# Designing a minibinder against a CCDC93 N-terminal domain-containing protein

The target is a CCDC93 N-terminal domain-containing protein from Protostomia.

Target sequence: DVKEDEDQNLKLQETIELLVASGFFRARIKGLSPFDKVVGGMVWCISVCSYDINVDLFFQENSTIGQKIALTEKIVNVLNLMKCPHRVDPHQIQGLDFIHIFPVVQWLVKKAIESRKDYEDENRSHALMHFNR

Starting minibinder sequence: MLFRLADAATYYLERAEELLEAGDPSGKPEIRRLLAAARRTARQGVRIVDAFFAEDERSGGSASKSDRLLHFNIGQQFRAMLKFADDLEAQL

The two are predicted to dock like this:
Amino acid sequence: DVKEDEDQNLKLQETIELLVASGFFRARIKGLSPFDKVVGGMVWCISVCSYDINVDLFFQENSTIGQKIALTEKIVNVLNLMKCPHRVDPHQIQGLDFIHIFPVVQWLVKKAIESRKDYEDENRSHALMHFNR
Amino acid sequence: MLFRLADAATYYLERAEELLEAGDPSGKPEIRRLLAAARRTARQGVRIVDAFFAEDERSGGSASKSDRLLHFNIGQQFRAMLKFADDLEAQL
């Protein structure tokens, strides 16, 4: 469906723009696949949120496709633990369903930006305590 | 501090890319200065991340999983910035 493909491509671009805004530098790389950008970007945002998780969310671009697929399952589990209000299944991430991925990324990026501000404030206070001795 | 380093390196690389795309030969010295600054900043980030993992290993893995995940991912960003700087310089 040409209209659906155009809507998916629009949401792809909007998703990439949000990931760039979150500080995920790799989203800028023209040669990086959309799958790698989305999965890496979600892992980045989760890592910035500093949520205490017991799941290993390590993304490497040189990982096998099977390892990246398994990572999508872990991402969805973490999103549920974080109480993300937007539902996404691992197969929607694997299939690059950006219409359903976009609301999740939007939520994640917002959380990551909020967490970065709190983290930077805490680090500034911590650094002042150590340097002002 | 890691986030400030990442933001600074990103800024330098964005500015360098903008000047490169403008195509003005008089901008090449500024591009080189921006890339040098980006590399210094990203290398500092890599050193901090490497020191974190060296300490975590020495202490028997005392860092939380969330801290390890963040340091791993921001370290990968700094390394990507170094490669991006090299790619831009190759286009000069």

Every structure and binding outcome described here is a computational prediction, not a measurement.

## Round 1: D7T + I74V

The D7T + I74V variant is predicted to bind more weakly than its parent, the best design so far, which here is the starting sequence. On binder helix 1, D7 forms a salt bridge with target R116, which neutral threonine only grazes. On helix 3, valine still meets target W44 but is a carbon smaller than isoleucine, and binder L70 loses contact with target V48. Either mutation could be responsible, and neither is kept.

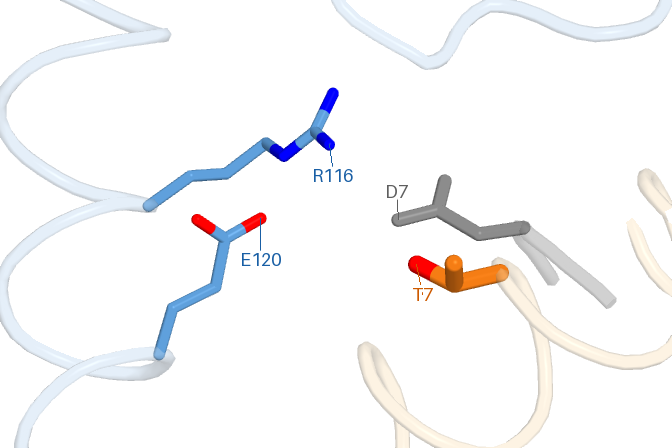
D7T near target R116 and E120, with the old side chain in gray, the new one in orange and target residues in blue. Throughout, dashed lines are the polar contacts of just the one model drawn; the description keeps to bonds found in a majority of the models.

## Round 2: F3L + A80G

Relative to the parent, F3L + A80G weakens the predicted association. Binder F3 lies against target W44, V48, R116 and Y119, and leucine keeps all but V48. In helix 3, A80 rests on target R26, whereas glycine hardly reaches it and generally makes helices less stable. A new salt bridge from binder R4 to target E122 apparently does not compensate, so the parent stays.

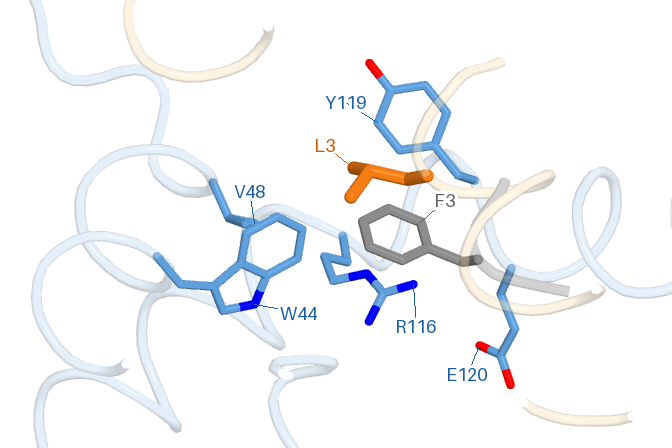
F3L among target W44, V48, R116 and Y119.

## Round 3: E14G + L70M

The predicted binding outlook for E14G + L70M is negative. Glycine removes the packing and salt bridge between binder E14 and target R28, and puts a flexible residue into helix 1. Methionine at 70 keeps target S47 but loses V48, while binder S66 loses target S50. With contacts thinning on both helices, the cause cannot be assigned. The pair is dropped.

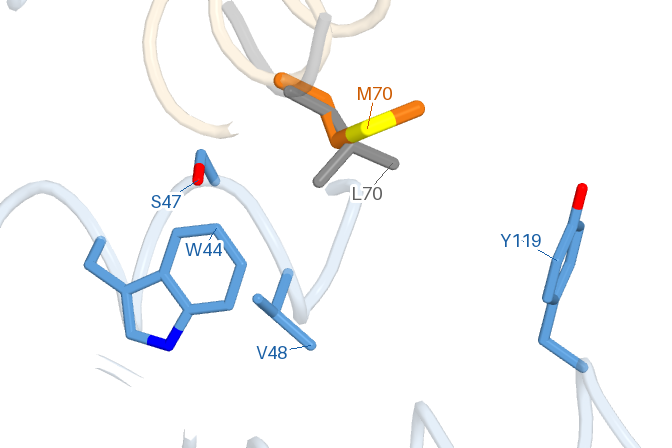
L70M beside target W44, S47 and V48.

## Round 4: L13M + I74T + F84G

Checked in silico, L13M + I74T + F84G looks like a large downgrade. Binder L13 and F84 both cover the ring of target F25, and neither replacement holds a steady target contact. Threonine at 74 still touches target W44, but brings a hydroxyl to a nonpolar contact. Lost hydrophobic burial is a plausible cause, despite a new hydrogen bond from binder N73 to target S47. None is kept.

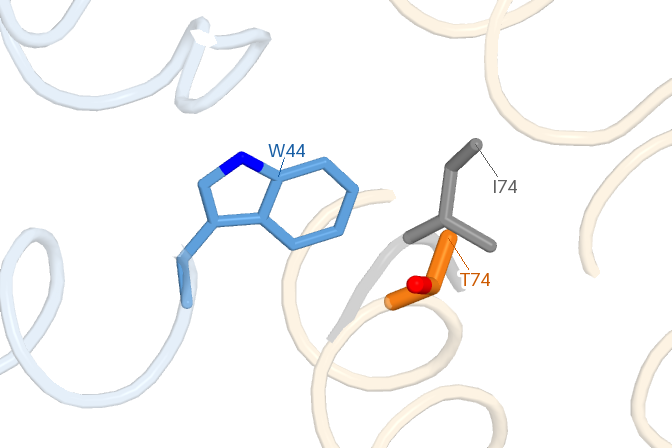
I74T next to target W44.

## Round 5: S66A + Q77D

The S66A + Q77D variant is expected to gain affinity. Binder Q77 lies against target F24 and W44 and hydrogen-bonds to the backbone of F25 and R26. Aspartate keeps the F25 bond, packs against that residue and, being charged, forms a salt bridge with R26. Alanine at 66 preserves contact with target S50 and favors a helix more than serine does. Both may contribute, and this becomes the parent.

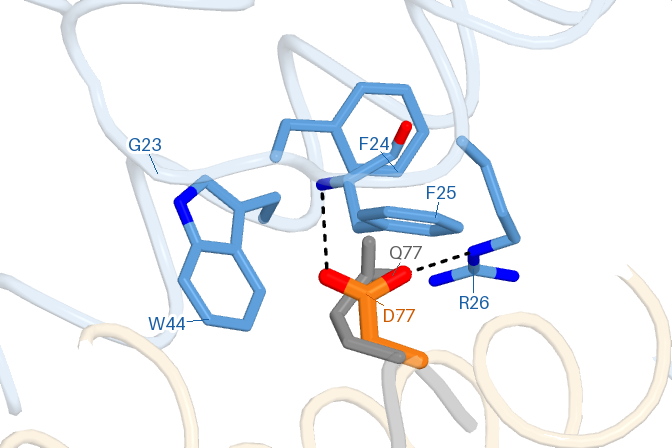
Q77D with target F24, F25, R26 and W44.

## Round 6: F72N + F84Y

In the model, F72N + F84Y neither helps nor hurts binding. Asparagine at 72 still touches target F58, and tyrosine at 84 keeps an aromatic ring against target F25. Binder Q76 gains hydrogen bonds to target R26 and the F59 backbone, while binder L69 and L70 lose target F58 and S47, respectively. These changes may cancel, and the parent is unchanged.

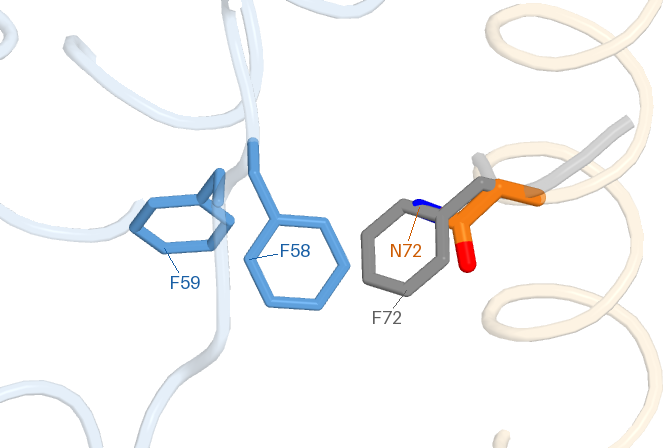
F72N beside target F58 and F59.

## Round 7: L13Q + A66S + N73Q

The L13Q + A66S + N73Q variant is predicted to be a much weaker binder than the parent. Binder N73 sits against target W44, and the longer glutamine also reaches V43, R26 and the F59 backbone, adding hydrogen bonds. Serine at 66 still meets target S50. Glutamine at 13 still meets target F25, but now presents a polar amide to the ring, which may be costly. Extra hydrogen bonds do not guarantee a better design, and this one is discarded.

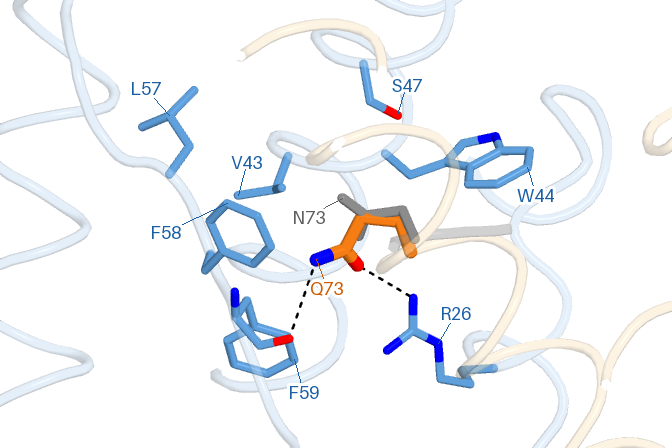
N73Q among target R26, V43, W44 and F59.

## Round 8: T10M + F72M

Compared with the parent, T10M + F72M weakens the modelled association. Binder T10 only brushes target F25 and R28, whereas methionine settles against G23 and F25. Methionine at 72 keeps target F58, but binder L69 loses it, and binder K65 loses a hydrogen bond to target N54. Losses along this target loop may outweigh the gains, which include a salt bridge from binder E17 to target R28. The parent stays.

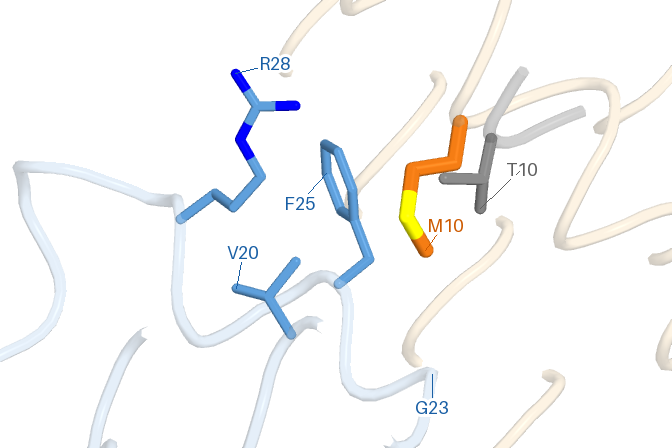
T10M near target G23, F25 and R28.

## Round 9: N73T + D77E

For N73T + D77E, the computed binding outlook is positive. Glutamate is one methylene longer than aspartate. It keeps the salt bridge with target R26, hydrogen-bonds to the backbone of both F25 and R26, and packs against F24 through R26 and W44. It thus seems to combine the original glutamine's reach with aspartate's charge. Threonine at 73 maintains contact with target W44, and binder K65 gains a salt bridge with target D56. Both mutations are carried forward.

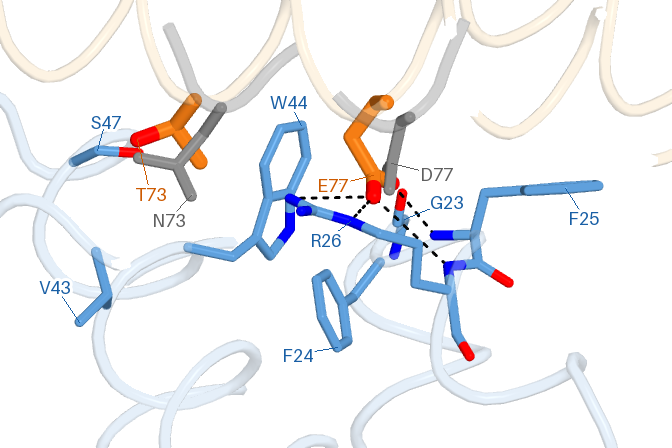
D77E and N73T with target F24, F25, R26 and W44.

## Round 10: L5E + E14Q

In silico, L5E + E14Q looks like a wash. Binder position 5 has no steady target contact with either side chain. Glutamine at 14 gives up the salt bridge with target R28 and most of the packing, so that bridge appears dispensable. This suggests that round 3 suffered from the glycine itself or from L70M, more than from the lost charge. The parent is retained.

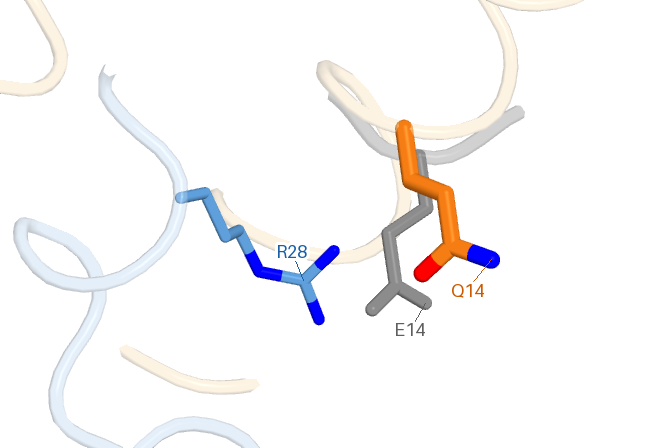
E14Q beside target R28.

## Round 11: F3L + L69I + L70F

The F3L + L69I + L70F variant is expected to bind more tightly. Isoleucine at 69 trades target S47 for I53 while keeping L57 and F58, a nonpolar setting that suits it. Phenylalanine at 70 offers target S47 a broader surface, and binder K65 gains target V55. Leucine at 3 holds target W44 and R116 but loses V48 and Y119. Since F3L also appeared in the unfavorable round 2, the helix 3 mutations are the likelier contributors. All three enter the parent.

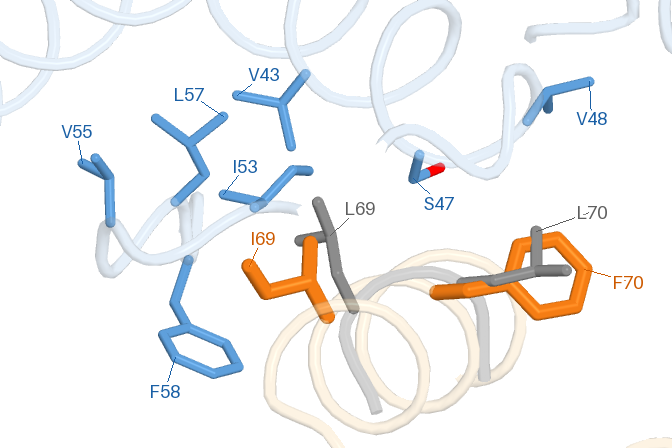
L69I and L70F with target S47, I53, L57 and F58.

## Round 12: F70A + T73V

When modelled, F70A + T73V hurts binding. Alanine at 70 no longer holds contact with target S47. Valine at 73 resembles threonine in shape and stays against target W44, but lacks the hydroxyl. Binder K65 also loses target N54 and D56, and binder L3 loses target R116. Removing the bulky ring may loosen the fit, though T73V could share the blame. Neither is kept.

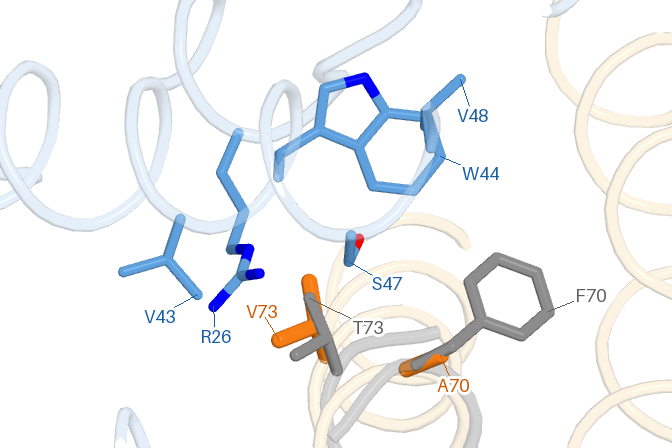
T73V and F70A near target W44, S47 and V48.

## Round 13: D7N + E77D

The D7N + E77D variant is predicted to bind far more weakly than the parent. Asparagine at 7 exchanges the salt bridge with target R116 for hydrogen bonds to R116 and E120. Aspartate at 77 keeps its bridge to target R26 but falls short of F24 and W44. This mirrors round 9 and suggests that length matters as well as charge at 77, although D7N may contribute. The parent stands.

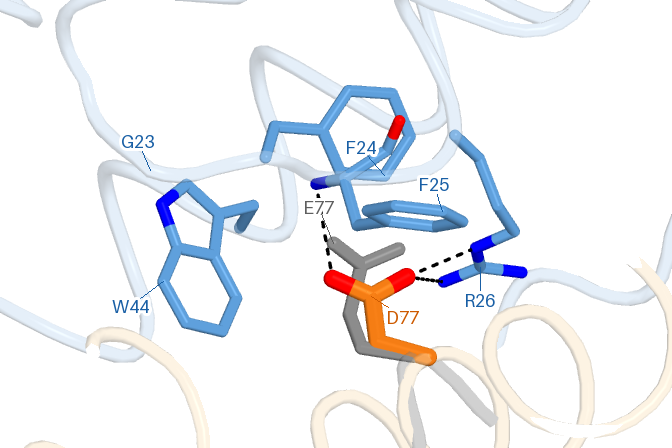
E77D with target F24, F25, R26 and W44.

## Round 14: Y11S + F72L

Against the parent, Y11S + F72L weakens the predicted association. Binder F72 spans target F58 and Q60, while leucine meets only F58, and binder I69 loses target I53 and F58. Poorer packing on this loop is one explanation, but asparagine at 72 was tolerated alongside F84Y. Position 11 makes no steady target contact, yet serine there could affect the binder's own fold. Both are dropped.

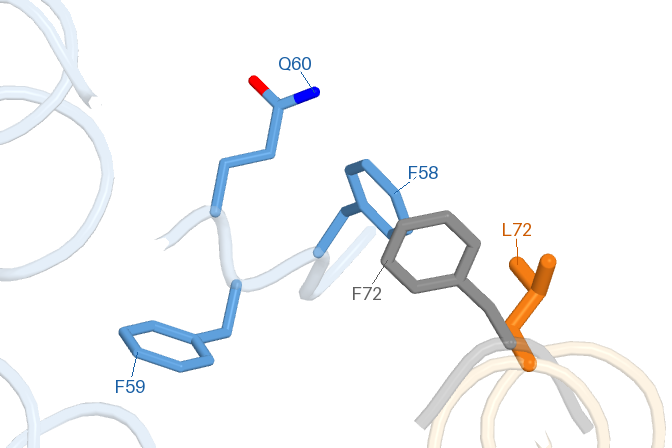
F72L beside target F58, F59 and Q60.

## Round 15: A8F + Y12M

The predicted binding outlook for A8F + Y12M is neutral. Neither of these helix 1 positions holds a steady target contact before or after mutation. Hydrophobic side chains presumably offer little here because they find no lasting partner on the target. The parent is unchanged.

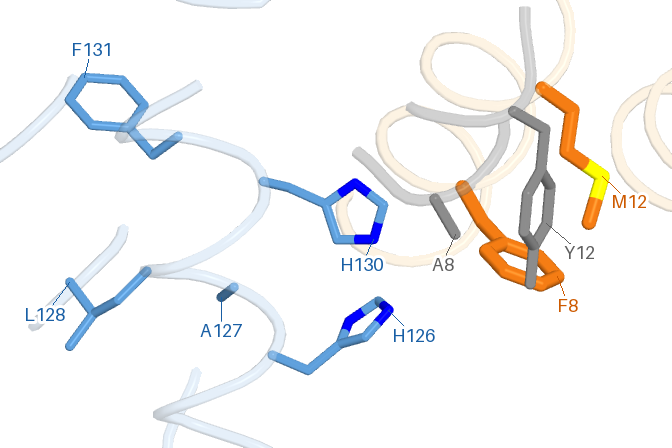
A8F and Y12M, with target H126, A127, L128, H130 and F131.

## Round 16: T10I + I74E + M81F

Tested computationally, T10I + I74E + M81F looks like a major downgrade. Isoleucine at 10 makes firmer contact with target F25, and phenylalanine at 81 meets that ring as methionine did, though the pair might crowd it. Glutamate at 74 still touches target W44, but places a charge where a hydrocarbon sat. The cost of shielding that charge from water is a plausible cause, though no variant isolates it. None is kept.

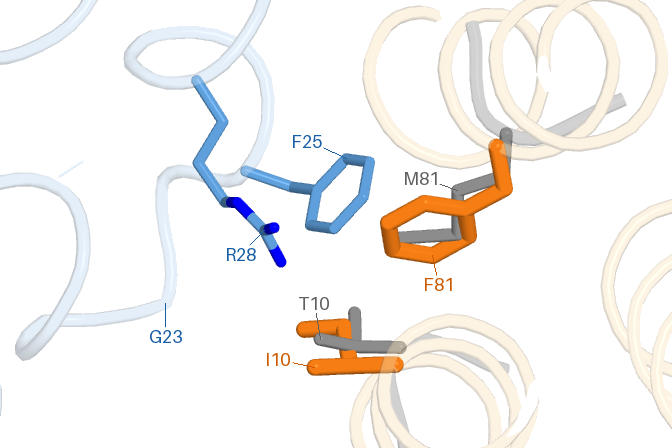
T10I and M81F around target G23, F25 and R28.

## Round 17: R4H + D7M

The R4H + D7M variant is expected to keep the parent's affinity. Binder position 4 only skims target N123 with either residue. Methionine at 7 gives up the salt bridge with target R116 and lies against E120 and N123 instead. The bridge therefore seems replaceable, which points toward the accompanying mutations in rounds 1 and 13, unless methionine's packing compensates where threonine and asparagine cannot. The parent stays.

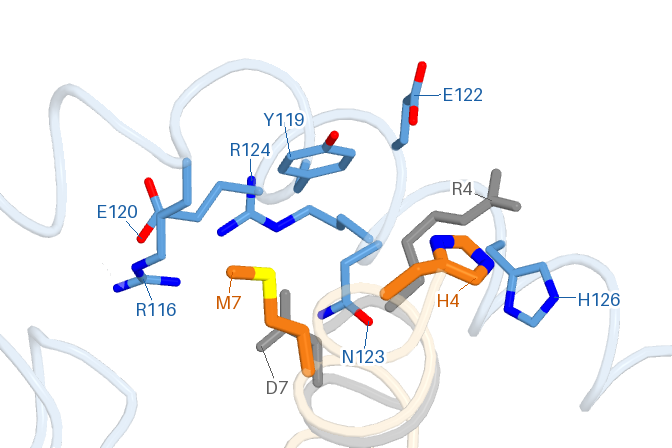
D7M and R4H near target R116, E120 and N123.

## The final design

The best design comes from round 11 and is predicted to bind far better than the start, with a confidently modelled interface. It carries F3L + S66A + L69I + L70F + N73T + Q77E.

Final sequence: MLLRLADAATYYLERAEELLEAGDPSGKPEIRRLLAAARRTARQGVRIVDAFFAEDERSGGSASKADRIFHFTIGQEFRAMLKFADDLEAQL

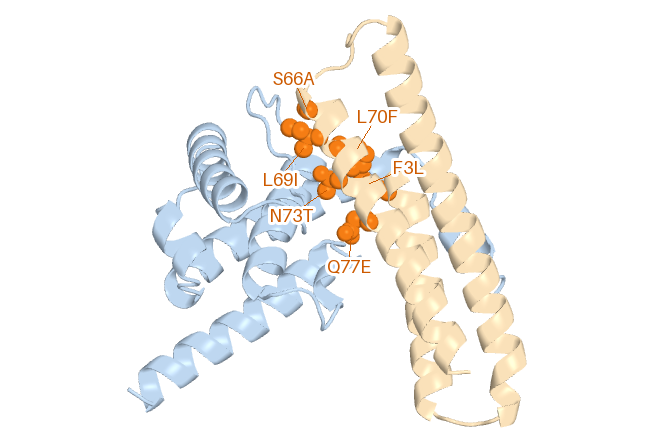
The final complex, with the target in pale blue, the binder in pale orange and side chains that differ from the start as orange spheres.

## What this target wants from a binder

Because the mutations came in groups, preferences at single positions are inferences. The predictions most clearly favor glutamate at binder position 77, charged to pair with target R26 and long enough to reach F24 and W44 while hydrogen-bonding to the F25 backbone.

Around it, they favor nonpolar cover for the target's aromatic rings. Binder L13, M81 and F84 surround target F25, with tyrosine apparently acceptable at 84. Binder L3, T73 and I74 meet target W44, and every variant replacing I74 fares worse. Earlier in helix 3, the favored combination is alanine at 66, isoleucine at 69 against target I53, L57 and F58, and a bulky phenylalanine at 70 over S47. Binder F72 and K65 complete the contact with this loop, the lysine pairing with target D56.

The salt bridges from binder D7 and E14 appear negotiable, and positions 5, 8 and 12 seem to matter little. The predictions argue against glycine in the contacting helices, polar or charged residues at 13 and 74, and shorter side chains at 70 and 77.